The starting design is an 88-residue minibinder that lays three strands across its target, a nuclear transport factor 2 family protein from Alphaproteobacteria. All structures and outcomes here are computed predictions, untested by experiment.

Target: MRAEEYEARLRDAMLRGAVTELDELLSDDLIFTNQDGMRLSKSDDLAAHASGMLKIHTLDNCGAPEFRHLADATVVRIETEVTGSFDGQPFSGFFAYTRIWHREDERWKIIAGHCSPVTSGR

Starting binder: MSREQRELEAAYAPEIRAWLADVRAAGFRVRLRLVVVEVHRKSEGGEVEVDVIFARVTNPRTGRSIVFILGPETTAAELYRVFARFAR

In silico complex, binder last:
Amino acid sequence: MRAEEYEARLRDAMLRGAVTELDELLSDDLIFTNQDGMRLSKSDDLAAHASGMLKIHTLDNCGAPEFRHLADATVVRIETEVTGSFDGQPFSGFFAYTRIWHREDERWKIIAGHCSPVTSGR
Amino acid sequence: MSREQRELEAAYAPEIRAWLADVRAAGFRVRLRLVVVEVHRKSEGGEVEVDVIFARVTNPRTGRSIVFILGPETTAAELYRVFARFAR
Repeated sequence: MRAEEYEARLRDAMLRGAVTELDELLSDDLIFTNQDGMRLSKSDDLAAHASGMLKIHTLDNCGAPEFRHLADATVVRIETEVTGSFDGQPFSGFFAYTRIWHREDERWKIIAGHCSPVTSGR
Repeated sequence: MSREQRELEAAYAPEIRAWLADVRAAGFRVRLRLVVVEVHRKSEGGEVEVDVIFARVTNPRTGRSIVFILGPETTAAELYRVFARFAR
């Protein structure tokens, strides 16, 4: 699996709010923990994008991503500087993401993810 | 509270409705918004419609707000934990 290509597809889809592409990249069994500690499913994430409540304006990687390749999974860790708005309220910050891409038949999909805020500039 | 808001609340499980009541009892304002999204599900053999409800919780004293996503797998325990942190 070319993890960099899948991560680039994800980044582009998030910036565009591209629900159809996100639907293809996310597993039906997705477990995501957001920055507030809430557990979200695939449909929760898609609804935030589809409604326009979540808008991501910039999504800039901070440093090199880390990959751990397993038999049917690839773990990604990346730090990102994000700006956007949620329900019309602007936000910005630095976030550490851990994502697990899992092989599902002939496709790779994110089955798990976690987002934690990090101290600004550190 | 509008008729639309009351109708949305009536659709929730009792423990989620209890959480909404507790949030209001603590002095916070709640506004609900329904979003219907189509998701491709392999187990369903195609596209399915899923209802997701956003609950904007606002502290009227400060104007600070947070949006809770009330999806099919959301638990009341998670809601209480996140709200307790927000309300500090």

The binder's Val35, Val37, Val39, Val50, Val52 and Phe54 cover a target helix running from Lys42 to Ser51. Around this nonpolar core, charged binder side chains pair with target Arg39, Asp87 and Asp105. Each step changes the baseline, the best binder so far.

Is the variant with valine 39 to alanine and arginine 56 to serine likely to gain or lose affinity?

Result: Likely neither; affinity probably holds. On the first strand, Ala39 only grazes the helix that valine covered. On the second, Ser56 replaces a salt bridge to target Asp87 with a hydrogen bond, which may be enough. The baseline stays.

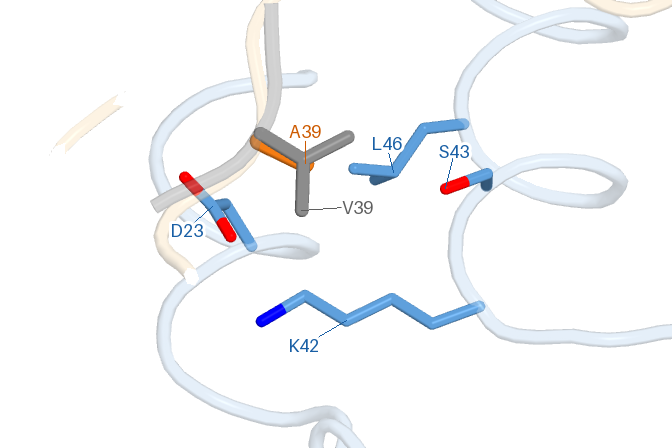
Valine 39 to alanine, old side chain gray and new orange, with target Lys42, Ser43 and Leu46 in blue. Only one of the repeated predictions is pictured each time, with dashes for its possible hydrogen bonds; the text goes by what most predictions agree on, which may be fewer bonds.

Weaker or stronger: the binder with glycine 71 to leucine?

Result: Predicted much weaker, with no reliable placement on the target. This loop glycine sits just within reach of target Asp44, so leucine may lack room or strain the turn.

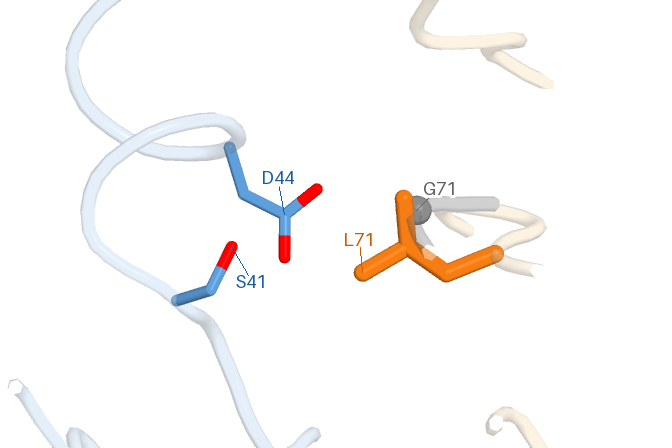
Glycine 71 to leucine, near target Ser41 and Asp44.

What's the verdict on valine 39 to proline?

Result: Very unfavourable for predicted binding, and the pose is uncertain. Valine rested on target Lys42, Ser43 and Leu46. Since alanine is tolerated here, proline probably harms the strand itself, having a constrained backbone and no amide hydrogen.

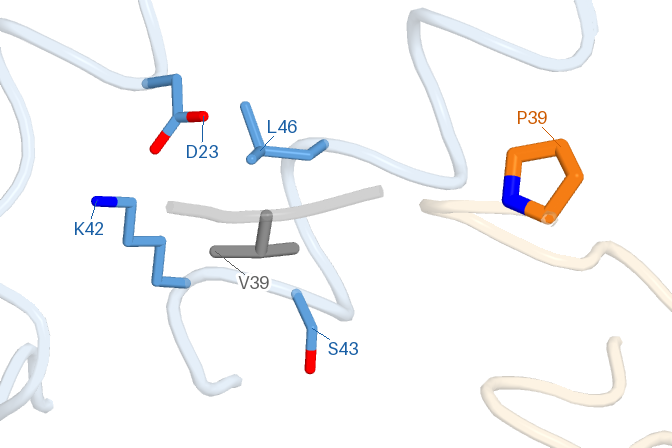
Valine 39 to proline, overlaid on the earlier pose beside target Lys42, Ser43 and Leu46.

Is affinity likely to rise or fall with lysine 42 to alanine and leucine 79 to histidine?

Result: Likely neither. The binder's loop loses its salt bridge to target Asp105, but Ala42 keeps the backbone hydrogen bond to target Asp28. In the third helix, Leu79 had only a glancing contact with target Met38 to lose.

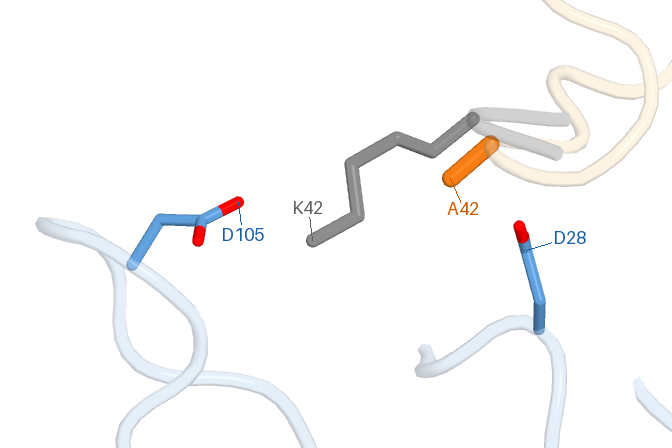
Lysine 42 to alanine, with target Asp28 and Asp105.

Weaker or stronger: the binder with alanine 11 to arginine and serine 65 to alanine?

Result: Predicted stronger, and both changes enter the baseline. Position 11, in the first helix, makes no lasting target contact either way, while Ala65 on the third strand gives up a hydrogen bond to target Gln89. The contacts do not explain the gain.

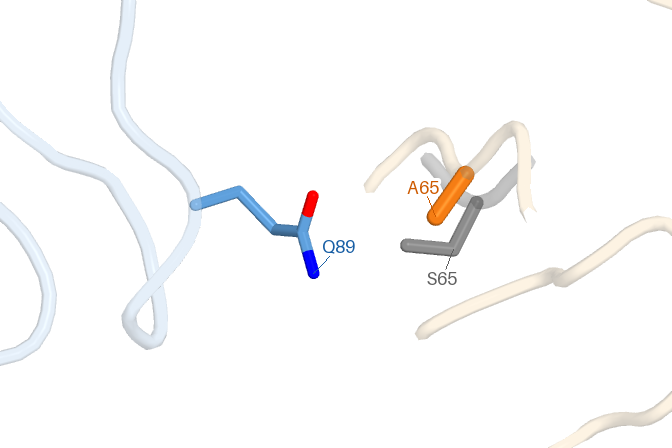
Serine 65 to alanine, beside target Gln89.

What's the verdict on arginine 33 to methionine with arginine 56 to glutamate?

Result: Unfavourable, with far weaker binding expected. On the first strand, Met33 still touches target Met53 but loses the hydrogen bond to target Ser51's backbone. Glu56 puts a negative charge beside target Asp87, formerly its salt-bridge partner. Repulsion would explain why serine is better tolerated there, though neither change is tested alone.

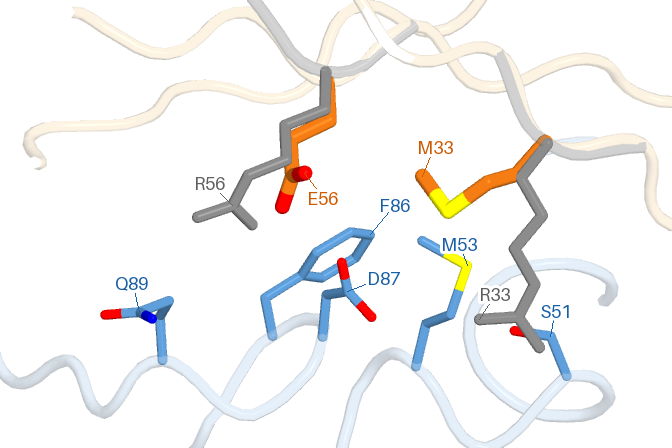
Arginine 56 to glutamate and arginine 33 to methionine, with target Ser51, Met53 and Asp87.

Is the glutamate 78 to arginine variant likely to gain or lose affinity?

Result: Affinity probably holds. This third-helix position loses its hydrogen bond to the backbone of target Arg39, suggesting that the bond is dispensable.

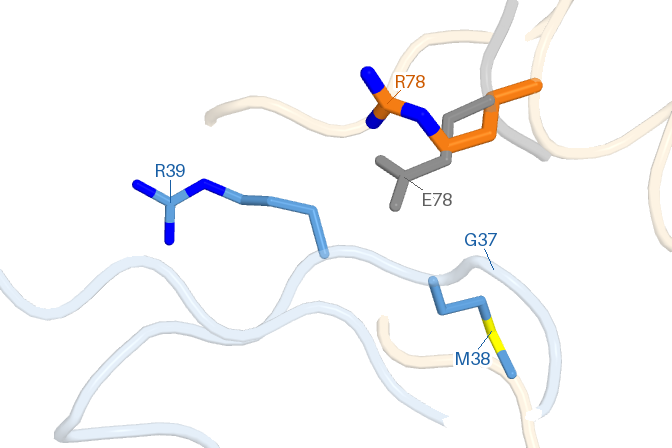
Glutamate 78 to arginine, near target Met38 and Arg39.

Weaker or stronger: the binder with phenylalanine 68 to lysine and glutamate 78 to proline?

Result: Neither, as modelled. On the third strand, Lys68 keeps contact with target Met38 and adds a salt bridge to target Asp36. Pro78 trades its hydrogen bond for packing against target Gly37 and Met38. The binder shifts position, and gains and losses may cancel.

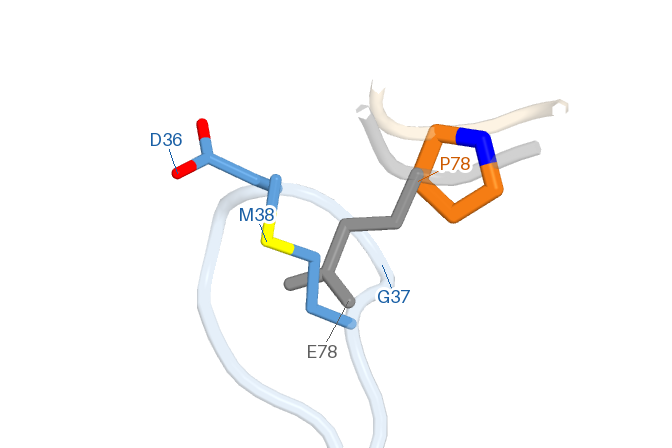
Glutamate 78 to proline near target Gly37 and Met38, with the old binder overlaid on the new pose.

What's the verdict on arginine 41 to histidine with valine 52 to histidine?

Result: Unfavourable, with weaker predicted binding. His41, on the first strand, adds a hydrogen bond to target Asp28. His52, on the second, hydrogen-bonds to target Ser43 and Asp44, where valine simply packed. Burying a larger, polar ring in the core may cost more than these bonds repay.

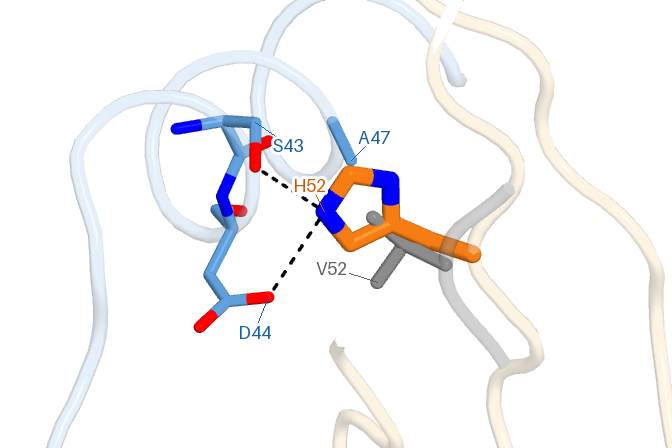
Valine 52 to histidine, with target Ser43, Asp44 and Ala47.

Is affinity likely to rise or fall with glutamate 38 to arginine and glutamate 78 to glutamine?

Result: Likely neither. First-strand position 38 only skims target Asp23 with either charge. Gln78 exchanges the hydrogen bond to target Arg39 for contact with target Met38, again suggesting a permissive position.

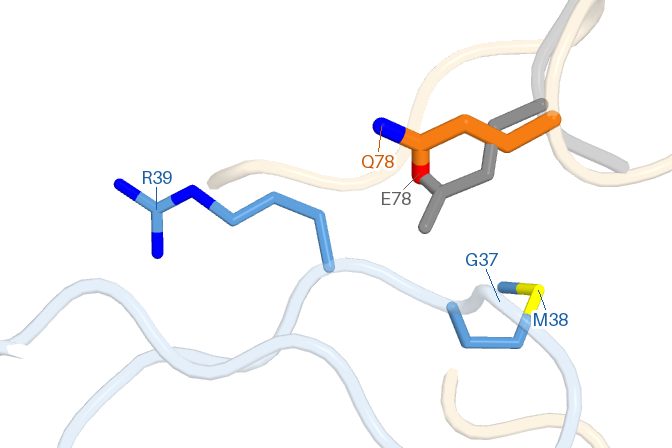
Glutamate 78 to glutamine, near target Met38 and Arg39.

Weaker or stronger: the binder with arginine 41 to tyrosine and isoleucine 66 to arginine?

Result: Stronger in the prediction, and the baseline takes both. Tyr41 lies against target Asp28 as arginine did. On the third strand, Arg66 forms a salt bridge with target Asp36, which isoleucine merely touched. That charge match plausibly helps, but its share cannot be separated.

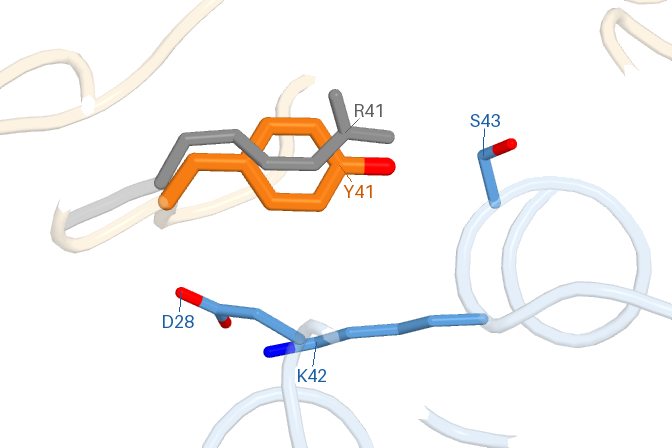
Arginine 41 to tyrosine, with target Asp28, Lys42 and Ser43.

What's the verdict on valine 35 to isoleucine with valine 82 to methionine?

Result: Unfavourable; computed binding falls sharply. Ile35 keeps the first strand's contacts with target Ala47 and Ser51. Met82, in the third helix, retains target Met38 but leaves target Asp36, and binder Arg56 loses a hydrogen bond. The larger side chains may disturb a close fit.

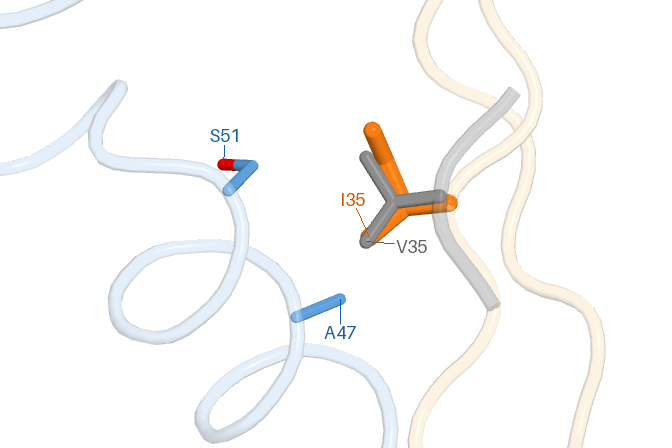
Valine 35 to isoleucine, against target Ala47 and Ser51.

Is the variant with arginine 33 to glutamine and glutamate 73 to glycine likely to gain or lose affinity?

Result: Probably neither. Gln33 loses the hydrogen bond to target Ser51 and most contact with target Met53. In the loop, Gly73 gives up a salt bridge to target Arg39. Neither original side chain appears essential.

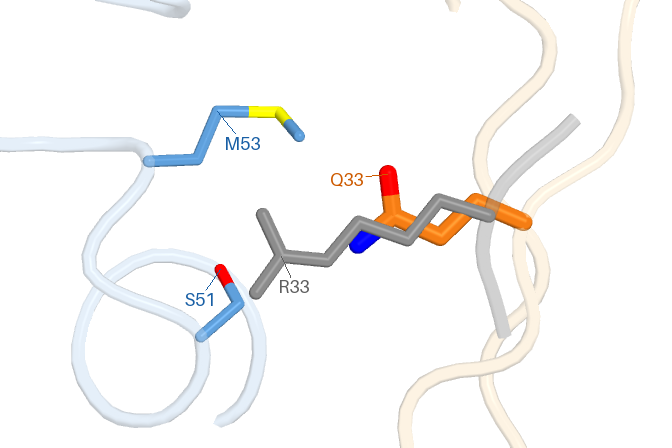
Arginine 33 to glutamine, near target Ser51 and Met53.

Weaker or stronger: the binder with arginine 33 to asparagine and threonine 74 to tryptophan?

Result: Much weaker, by prediction. Asn33 sheds the same contacts as glutamine did, and Trp74 loses threonine's faint contact with target Met38. The bulky ring may upset the loop, but the contacts leave the cause open.

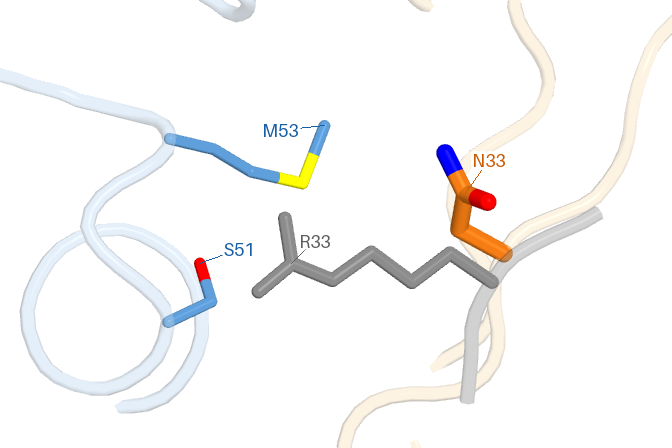
Arginine 33 to asparagine, near target Ser51 and Met53.

What's the verdict on phenylalanine 54 to isoleucine with isoleucine 69 to tyrosine?

Result: Very unfavourable for expected binding, and no dependable pose emerges. On the second strand, Phe54 nestled among target Ala47, Ala48, Met53 and Phe86; on the third, Ile69 met target Leu40 and Asp44. Shrinking one while enlarging the other probably spoils the core's shape.

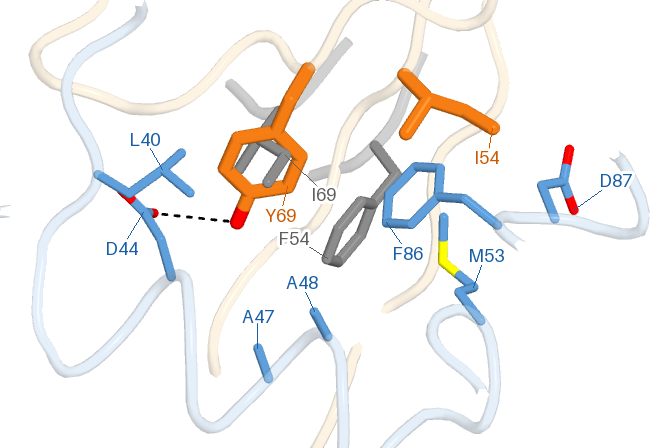
Phenylalanine 54 to isoleucine and isoleucine 69 to tyrosine, among target Leu40, Asp44, Met53 and Phe86.

Is affinity likely to rise or fall with tyrosine 41 to arginine and glutamate 73 to glycine?

Result: It probably holds. Arg41 still meets target Asp28, hinting that tyrosine is not required. Target Arg39 loses its salt bridge with binder position 73 but finds binder Glu78, which may compensate.

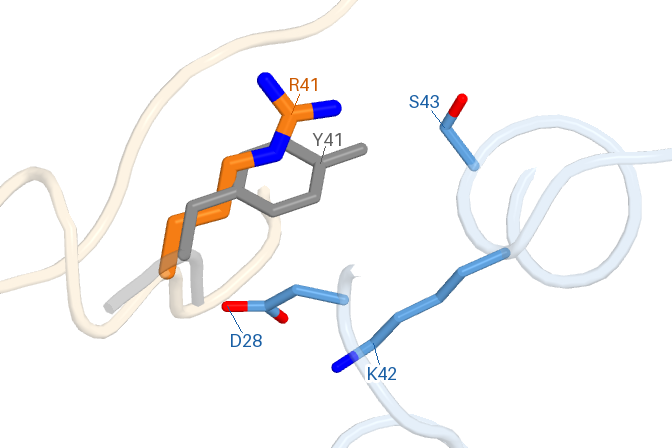
Tyrosine 41 to arginine, with target Asp28, Lys42 and Ser43.

Weaker or stronger: the binder with leucine 79 to glutamine?

Result: Predicted weaker. Both side chains hardly reach target Met38, yet contacts elsewhere with target Phe86, Asp87 and Gln89 are lost. The effect seems indirect, and since histidine is tolerated here, polarity alone does not explain it.

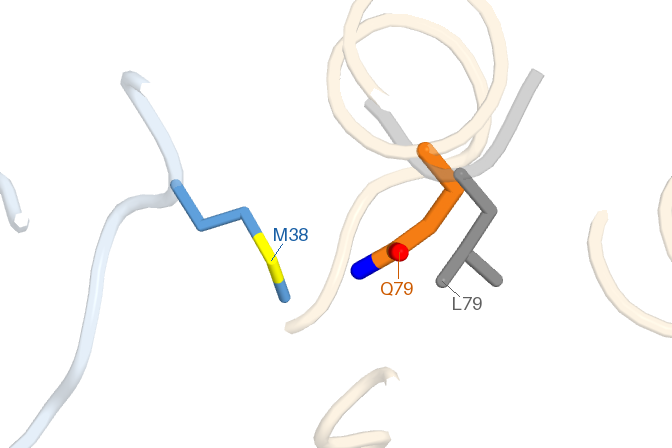
Leucine 79 to glutamine, near target Met38.

What's the verdict on arginine 33 to glutamine with tyrosine 41 to leucine?

Result: Unfavourable, with far weaker modelled binding. Gln33 again draws back from target Ser51 and Met53, a loss tolerated earlier. Suspicion therefore falls on Leu41 or the combination: leucine still touches target Asp28 but offers that acid no polar group.

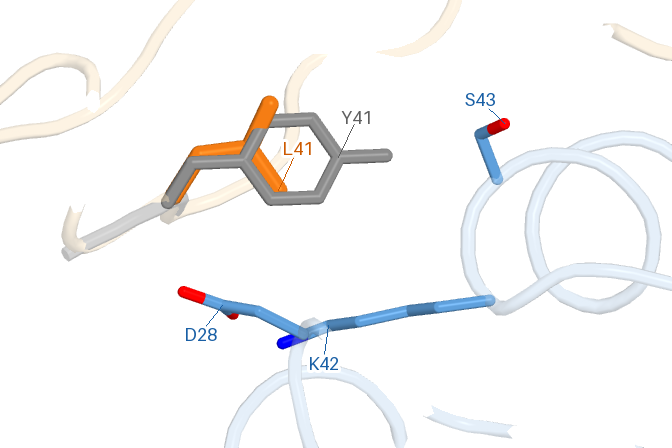
Tyrosine 41 to leucine, with target Asp28, Lys42 and Ser43.

Is the glutamate 73 to methionine variant likely to gain or lose affinity?

Result: Likely to gain, and the change is kept. Met73 spreads over target Ile31, Arg39, Leu40 and Ser41 and makes a backbone hydrogen bond to that arginine, while binder Glu78 takes over the salt bridge. Glycine brought no gain in either pairing, so the added packing probably matters more than removing the charge.

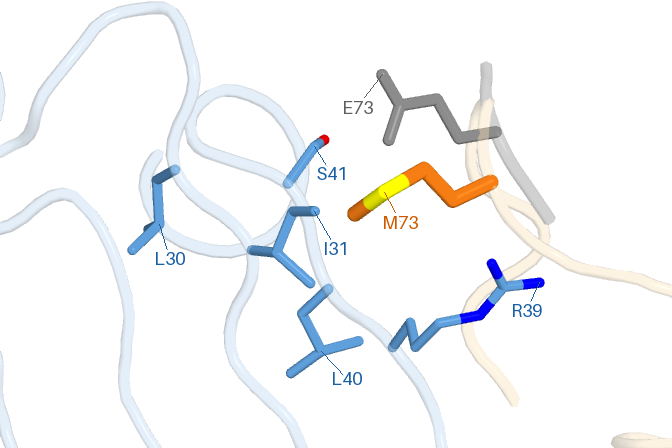
Glutamate 73 to methionine, with target Ile31, Arg39, Leu40 and Ser41.

The best design carries Arg11, Tyr41, Ala65, Arg66 and Met73. It is predicted to bind far better than the start, with a confidently modelled interface.

Final binder: MSREQRELEARYAPEIRAWLADVRAAGFRVRLRLVVVEVHYKSEGGEVEVDVIFARVTNPRTGRARVFILGPMTTAAELYRVFARFAR

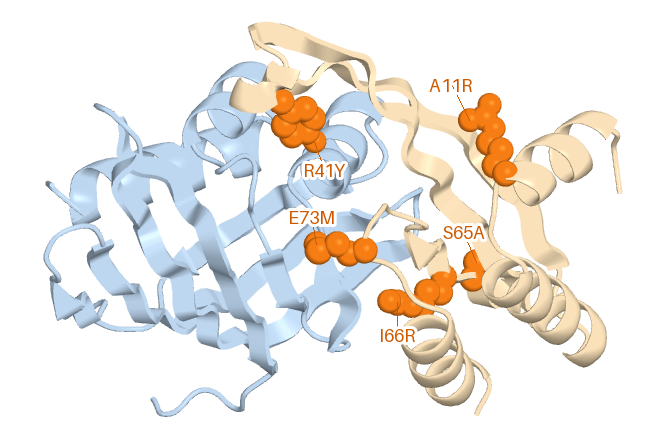
The final complex, target pale blue and binder pale orange, with changed side chains as orange spheres.

For this target, the predictions favour a close-fitting nonpolar sheet: binder valines 35, 37, 39, 50 and 52 on the target helix, with Phe54, Val67 and Ile69 alongside and Val82 against target Met38. At the rim, they favour arginine or a hydrogen-bonding residue at binder position 56 for target Asp87, arginine at 66 for target Asp36, and tyrosine or arginine at 41 for target Asp28. Flexible, nonpolar methionine at 73 is the one gain traced to a single change, while position 78 accepts varied chemistry.

The predictions disfavour proline at binder position 39, leucine at 71 and glutamine at 79. Less certainly, because the changes come in pairs, they argue against an acid at 56, leucine at 41, histidine at 52, tryptophan at 74, extra bulk at 35 and 82, and reshaping the core at 54 and 69.